The target was a cyclic nucleotide-binding domain-containing protein from Nocardioidaceae.

Target sequence: MRRDRFAPDPETIARLKELSGLNDNDVQKVAELGRLVHLPDSWSLILETTPADAAYYILEGEVSVRRGGEEVATLGPGTFIGEAAIMNHSIRSAAVVTKTEVTALNFTPESGRELVAAVPSIGEAIAEADAERTADNAGE

Starting nanobody, numbered sequentially along the chain: QVQLVETGGGLVQPGGSLRLSCTASGFISSFGRMTWYRQAPGKQRELVAVIYTFSGSTNYTDSVRGRFTISRDNTKNMVYLQMNSLKPEDTAVYYCNVAGLSSWGQGTQVTVSS

The two are predicted to dock like this:
Amino acid sequence: MRRDRFAPDPETIARLKELSGLNDNDVQKVAELGRLVHLPDSWSLILETTPADAAYYILEGEVSVRRGGEEVATLGPGTFIGEAAIMNHSIRSAAVVTKTEVTALNFTPESGRELVAAVPSIGEAIAEADAERTADNAGE
Amino acid sequence: QVQLVETGGGLVQPGGSLRLSCTASGFISSFGRMTWYRQAPGKQRELVAVIYTFSGSTNYTDSVRGRFTISRDNTKNMVYLQMNSLKPEDTAVYYCNVAGLSSWGQGTQVTVSS
């Protein structure tokens, strides 16, 4: 598929701006770097204890976060899932499975690094969340 | 289970101030926005304020604009609502939420009366 011939969908741009609060320039960059995906319910986005190879920003729908087979949270639009793929962490701390049909922006480790470079405020939020999670693990 | 805990409510005179706090146990915050809602007796829960963690921008419902300030402490993973110039119509149970979390905390009661 030739992606250079298609601008990001205006509905995706509007939804991303609504959820993220980013300015128009940054929203455009996020939409260009991400791949829009549509996932059925009960789809495994992230498996516990697997290599980090994808991250997702949820635009529509809900996902179940599970640890040890138990649901610990349900997350929906405006959530960035799998940030470990961007932070080069080798081990996932939880599995993530769709509960509904989900629309999301998908990032590879490469496009995730480009995202952080292009929109530093996202990188700061991800690094901050990662530092807190690391501190919590150490206190266990 | 991730749980939201709201604190800081209380009884205050008109014109007074309160600062509400919200924490999430087990919370890993890469969320794109955080919100405060309120619910008065017999009324529907209404949006009060939003902060977008990725941009730092904020927005407010008209009835509180200029009086309330939503903020975030990134080092403590906390969200705050500073409420100034409180009015009797601000009396409600206040709830925080984060984008994508479908569960609610117990809330914190704010009562403004002379």

All structures and binding outcomes here are computed predictions, with no experimental measurements behind them.

The first variant changed S to N at position 30 and R to M at position 33, both in the binder's CDR1. S30 had grazed target F80, E83, I126 and A129, while R33 had brushed E18 and L19. I'd call the pair a loser for predicted binding. No reliable pose emerged to explain why, and the starting design remained the baseline.

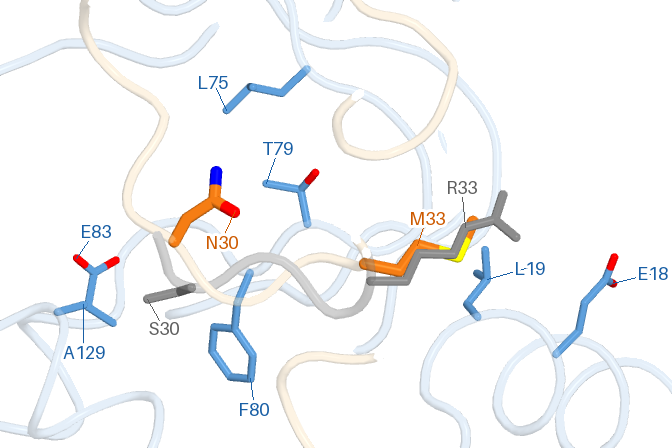
S to N at 30 and R to M at 33 near target E18, L19, F80 and A129, with old side chains gray, new ones orange and target residues blue. Dashes in these pictures mark polar contacts in a single prediction; some don't hold up in repeat predictions, and the text doesn't count them.

Next came S to D at position 57 in CDR2, where the serine had only skimmed target G21. With this change, the binder was expected to bind less tightly. Its placement was uncertain, so any penalty from the added negative charge remained conjecture. The serine was kept.

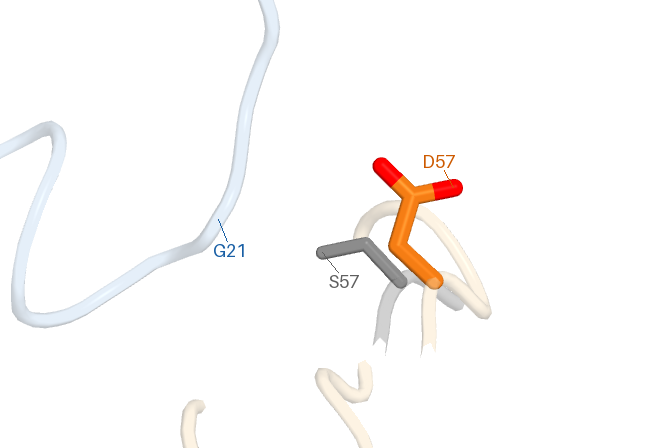
S to D at 57 beside target G21.

Also in CDR2, F to L at position 54 was paired with S to A at position 55. F54 had rested against target Y57, I122 and A125, with a backbone hydrogen bond to S121. S55 had hydrogen-bonded to the target's G21 backbone and touched L22. This variant far outperformed the baseline in predicted binding and replaced it. L54 lay against target S20, Y57 and I122 and kept the S121 bond, while A55 nestled against G21 and L22. Compact nonpolar side chains may have fitted this largely hydrophobic patch better, even though binder V2 and G32 lost backbone bonds.

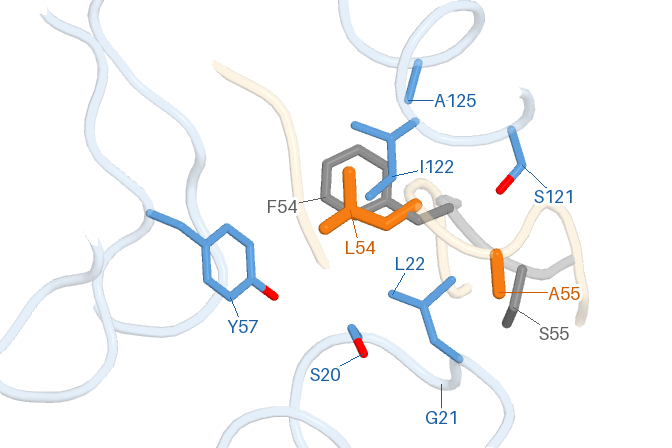
F to L at 54 and S to A at 55 among target S20, G21, L22, Y57 and I122.

The following variant combined A to Y at position 55 with G to Y at position 100 in CDR3. A55 had sat against target G21 and L22, and G100 had shared a backbone hydrogen bond with target G76. The computed verdict on binding was strongly unfavorable, and the baseline stood. No dependable pose was found, but either large ring might have crowded a close approach to the target's loops.

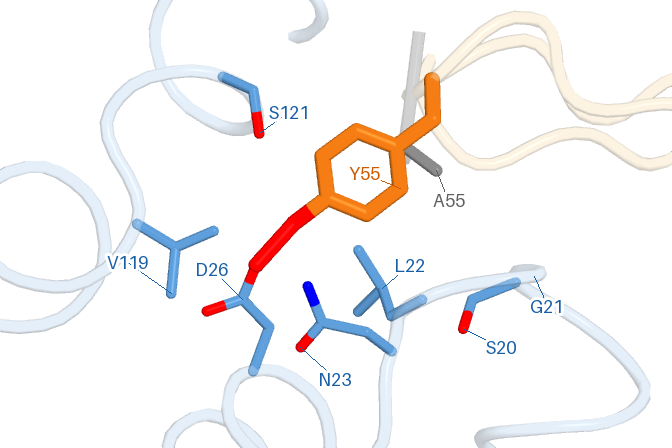
A to Y at 55 near target S20, G21, L22 and N23.

In CDR1, S to L at position 29 accompanied S to E at position 30. The serines had made glancing contact with the target, S29 with R133 and S30 with A129 and E132. I'd count this as a loss for predicted binding, and neither change was kept. L29 found no steady partner, E30 only brushed target L75, and binder R72 lost its salt bridge to target E128. The acidic target helix may have been a poor neighbor for another carboxylate.

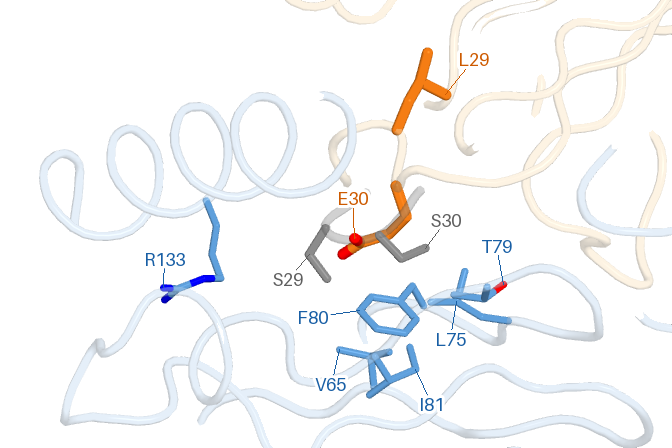
S to L at 29 and S to E at 30 near target L75, F80 and R133.

Another variant joined S to V at position 30 with A to Y at position 99 in CDR3. S30 had lightly touched target A129 and E132, and the A99 backbone had hydrogen-bonded to target T79. With these changes, the binder was expected to bind much less tightly, so both were dropped. The modelled complex was unreliable, though tyrosine may have been too bulky so near the target's strand.

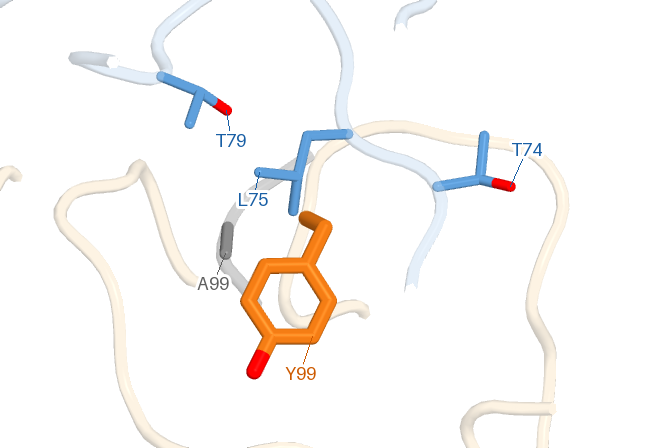
A to Y at 99 near target T74, L75 and T79.

Then F to L at position 31 in CDR1 was combined with A to G at position 99. F31 had lain against target F80, A125, I126 and A129 and shared a backbone bond with F80, while A99 had bonded to T79. In predicted binding, this variant outperformed the baseline and took its place. L31 gave up the backbone bond but kept those neighbors and added target E83. G99 retained the T79 bond and gained a backbone bond with target G76. Leucine may have filled the hydrophobic site adequately while glycine let CDR3 settle closer, although binder L54 slipped away from target S20 and I122.

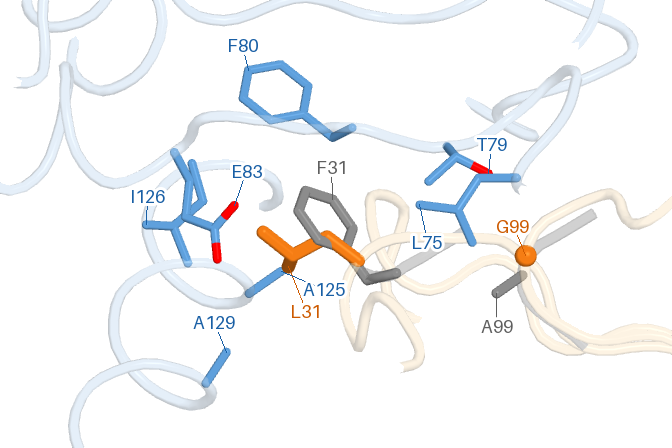
F to L at 31 and A to G at 99 among target T79, F80, A125, I126 and A129.

Y to R at position 52 in CDR2 came with S to P at position 102 in CDR3. Y52 had covered target L19, S20 and G21, and S102 had touched and hydrogen-bonded to target E62. The predicted effect on binding was highly unfavorable, leaving the baseline unchanged. No trustworthy pose resulted. Losing the flat aromatic ring could have mattered, as could proline's lack of both a hydroxyl and a backbone NH.

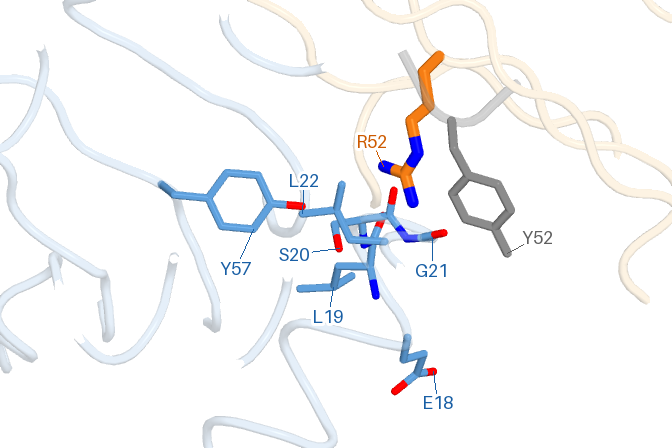
Y to R at 52, laid onto the baseline's pose, near target L19, S20 and G21.

Y to N at position 52 was tested with G to T at position 100. The tyrosine had spanned target L19 through G21, and the glycine had bonded to the target's G76 backbone. I'd call this combination a loser in predicted binding, and it was set aside. N52 reached S20 and G21 but not L19. T100 engaged target P77 instead of G76, and binder G99 lost its bond to T79. New contacts elsewhere, including a salt bridge from binder R72 to target E132, apparently did not compensate.

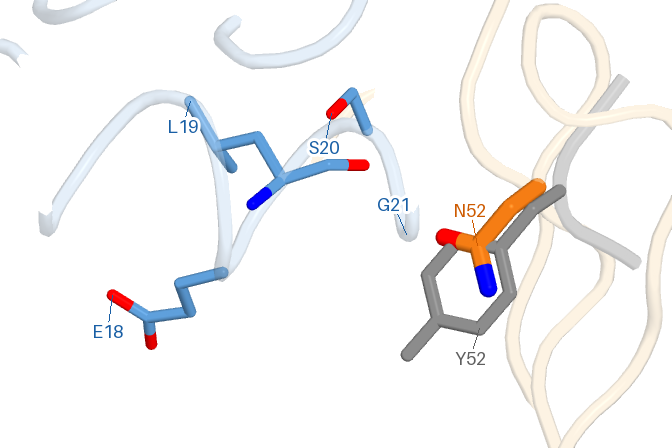
Y to N at 52 beside target E18, L19, S20 and G21.

Making L to F at position 54 and A to S at position 55 restored the original CDR2. L54 had touched target Y57 and bonded through its backbone to S121, while A55 had met G21 and L22. With this reversal, the binder was expected to bind less tightly, so L54 and A55 stayed. F54 reached more widely, to target L22, F80, I122 and A125, and S55 regained its G21 bond, but binder S29 and R33 lost contacts. A better local grip may have come at the expense of CDR1.

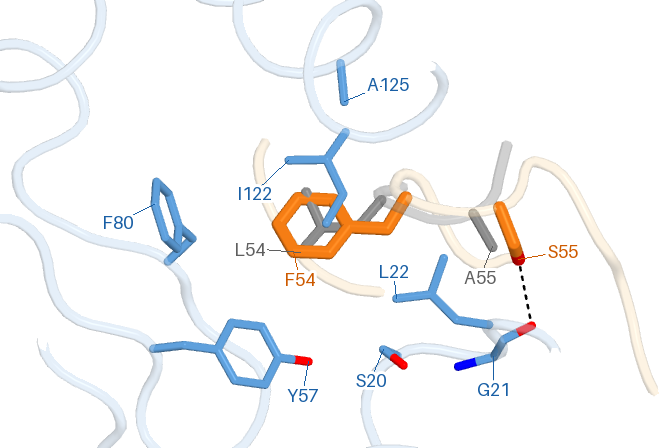
L to F at 54 and A to S at 55 among target G21, L22, Y57, F80 and I122.

The next pairing was Y to T at position 52 and L to I at position 101 in CDR3. Y52 had lain across target L19 through G21, and L101 against target T74. The variant fell far short of the baseline in modelled binding and was discarded. I101 kept T74 and added L75, but T52 held only S20, hydrogen-bonding to its backbone, and binder R33 lost its bond to target E18. Reduced coverage of this helix end was a plausible cause.

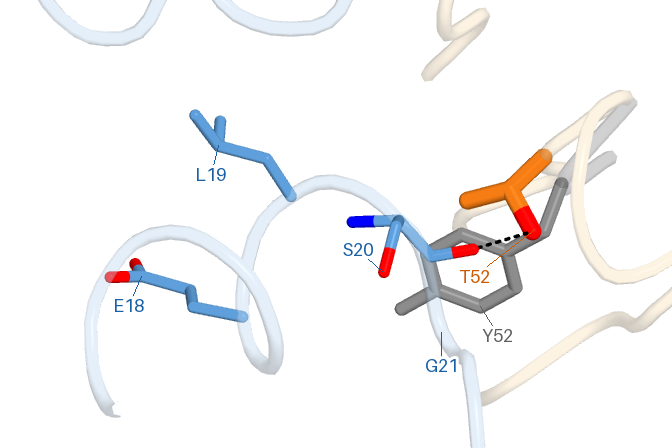
Y to T at 52 beside target E18, L19, S20 and G21.

F to L at position 27 in CDR1 was joined by G to R at position 100. F27 had rested on target V72 and A73, with a backbone bond to V72, and G100 had bonded to target G76. The computed effect on binding was sharply unfavorable, and the baseline held. L27 merely grazed the strand. R100 lost the G76 bond and leaned on target P77 near the positively charged R15, while binder G99 lost its T79 bond. Weaker packing and charge repulsion could both have contributed.

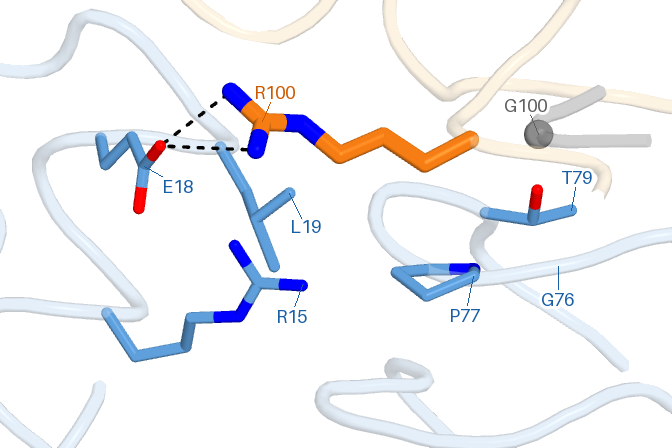
G to R at 100 near target R15, G76, P77 and T79.

Y to D at position 52 went with L to H at position 101, replacing the tyrosine over target L19 through G21 and the leucine against target T74. I'd rate this a heavy loss for predicted binding, and neither change was retained. No credible pose was obtained, but both changes put more polar groups where packing had occurred, and aspartate may also have been repelled by target E18.

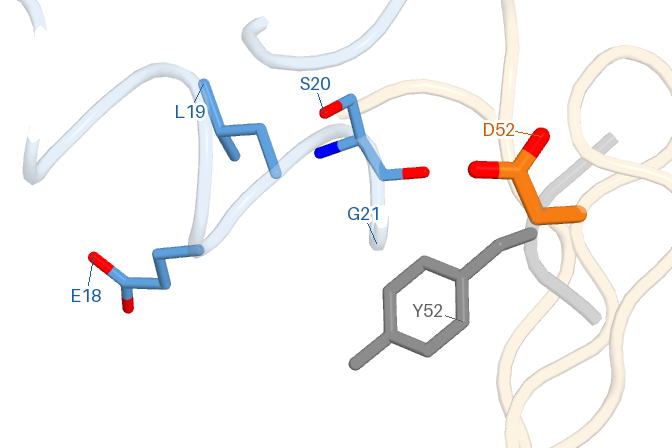
Y to D at 52, laid onto the baseline's pose, near target E18, L19, S20 and G21.

G to R at position 100 was then paired with L to F at position 101. The old residues had supplied the backbone bond to target G76 and the contact with T74. With these changes, the binder was expected to bind far less tightly, and the baseline remained. The pose was uncertain, though added bulk and positive charge near target R15 were again plausible liabilities.

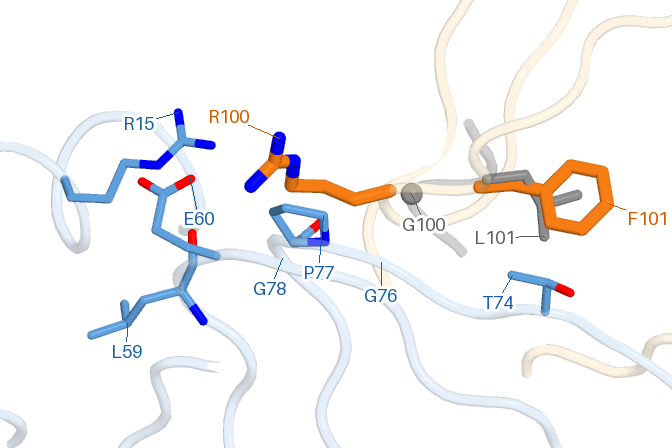
G to R at 100 and L to F at 101, laid onto the baseline's pose, near target R15, T74 and G76.

R to N at position 33 was tried alone. In the baseline, this arginine had hydrogen-bonded to the target's E18 backbone and leaned on L19. The variant surpassed the baseline in predicted binding and was adopted. N33 bonded to the L19 backbone, binder L54 recovered target I122, and framework N74 engaged target E128 and E132. The short amide probably met the helix backbone while allowing better seating elsewhere.

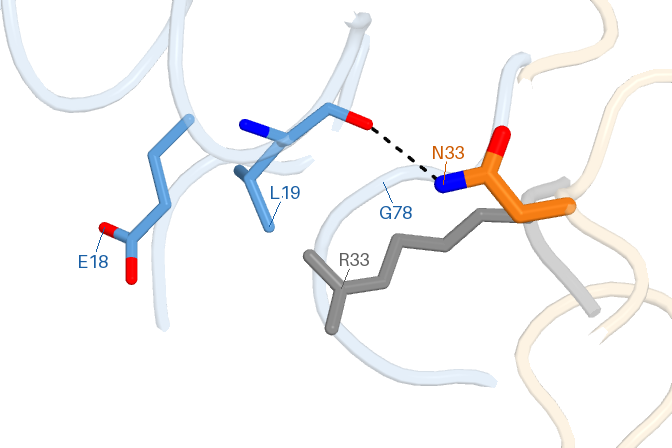
R to N at 33 near target E18, L19 and G78.

That variant was the best overall, with a confidently modelled interface and far better predicted binding than the start. It carried L31, N33, L54, A55 and G99.

Final sequence: QVQLVETGGGLVQPGGSLRLSCTASGFISSLGNMTWYRQAPGKQRELVAVIYTLAGSTNYTDSVRGRFTISRDNTKNMVYLQMNSLKPEDTAVYYCNVGGLSSWGQGTQVTVSS

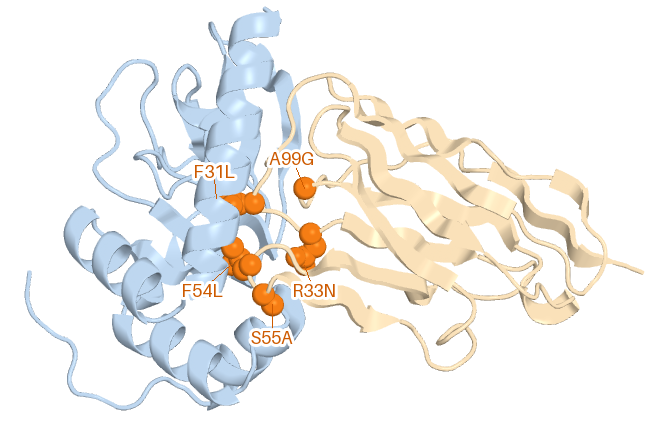
The final complex, with the target pale blue, the binder pale orange and the changed side chains as orange spheres.

For this target, the predictions favored compact nonpolar binder residues at the hydrophobic sites: L31 against target F80, A125, I126 and A129, L54 against Y57 and I122, and A55 against G21 and L22. They favored keeping aromatic rings at binder F27, on target V65, V72, A73 and L75, and at Y52, across L19 through G21. Short polar binder residues supplied hydrogen bonds: N33 to the target's L19 backbone, S30 to E132, N74 to E128 and E132, and S102 to E62. Glycines at 99 and 100 appeared to suit CDR3's close approach to the target around G76.

The predictions argued against bulk at binder positions 55, 99 and 100, positive charge near target R15, acidic residues at 30 or 57, and replacing Y52. Only the preferences for N33 and for S57 over aspartate came from isolated changes, so the other lessons remain inferences from paired changes and modelled contacts.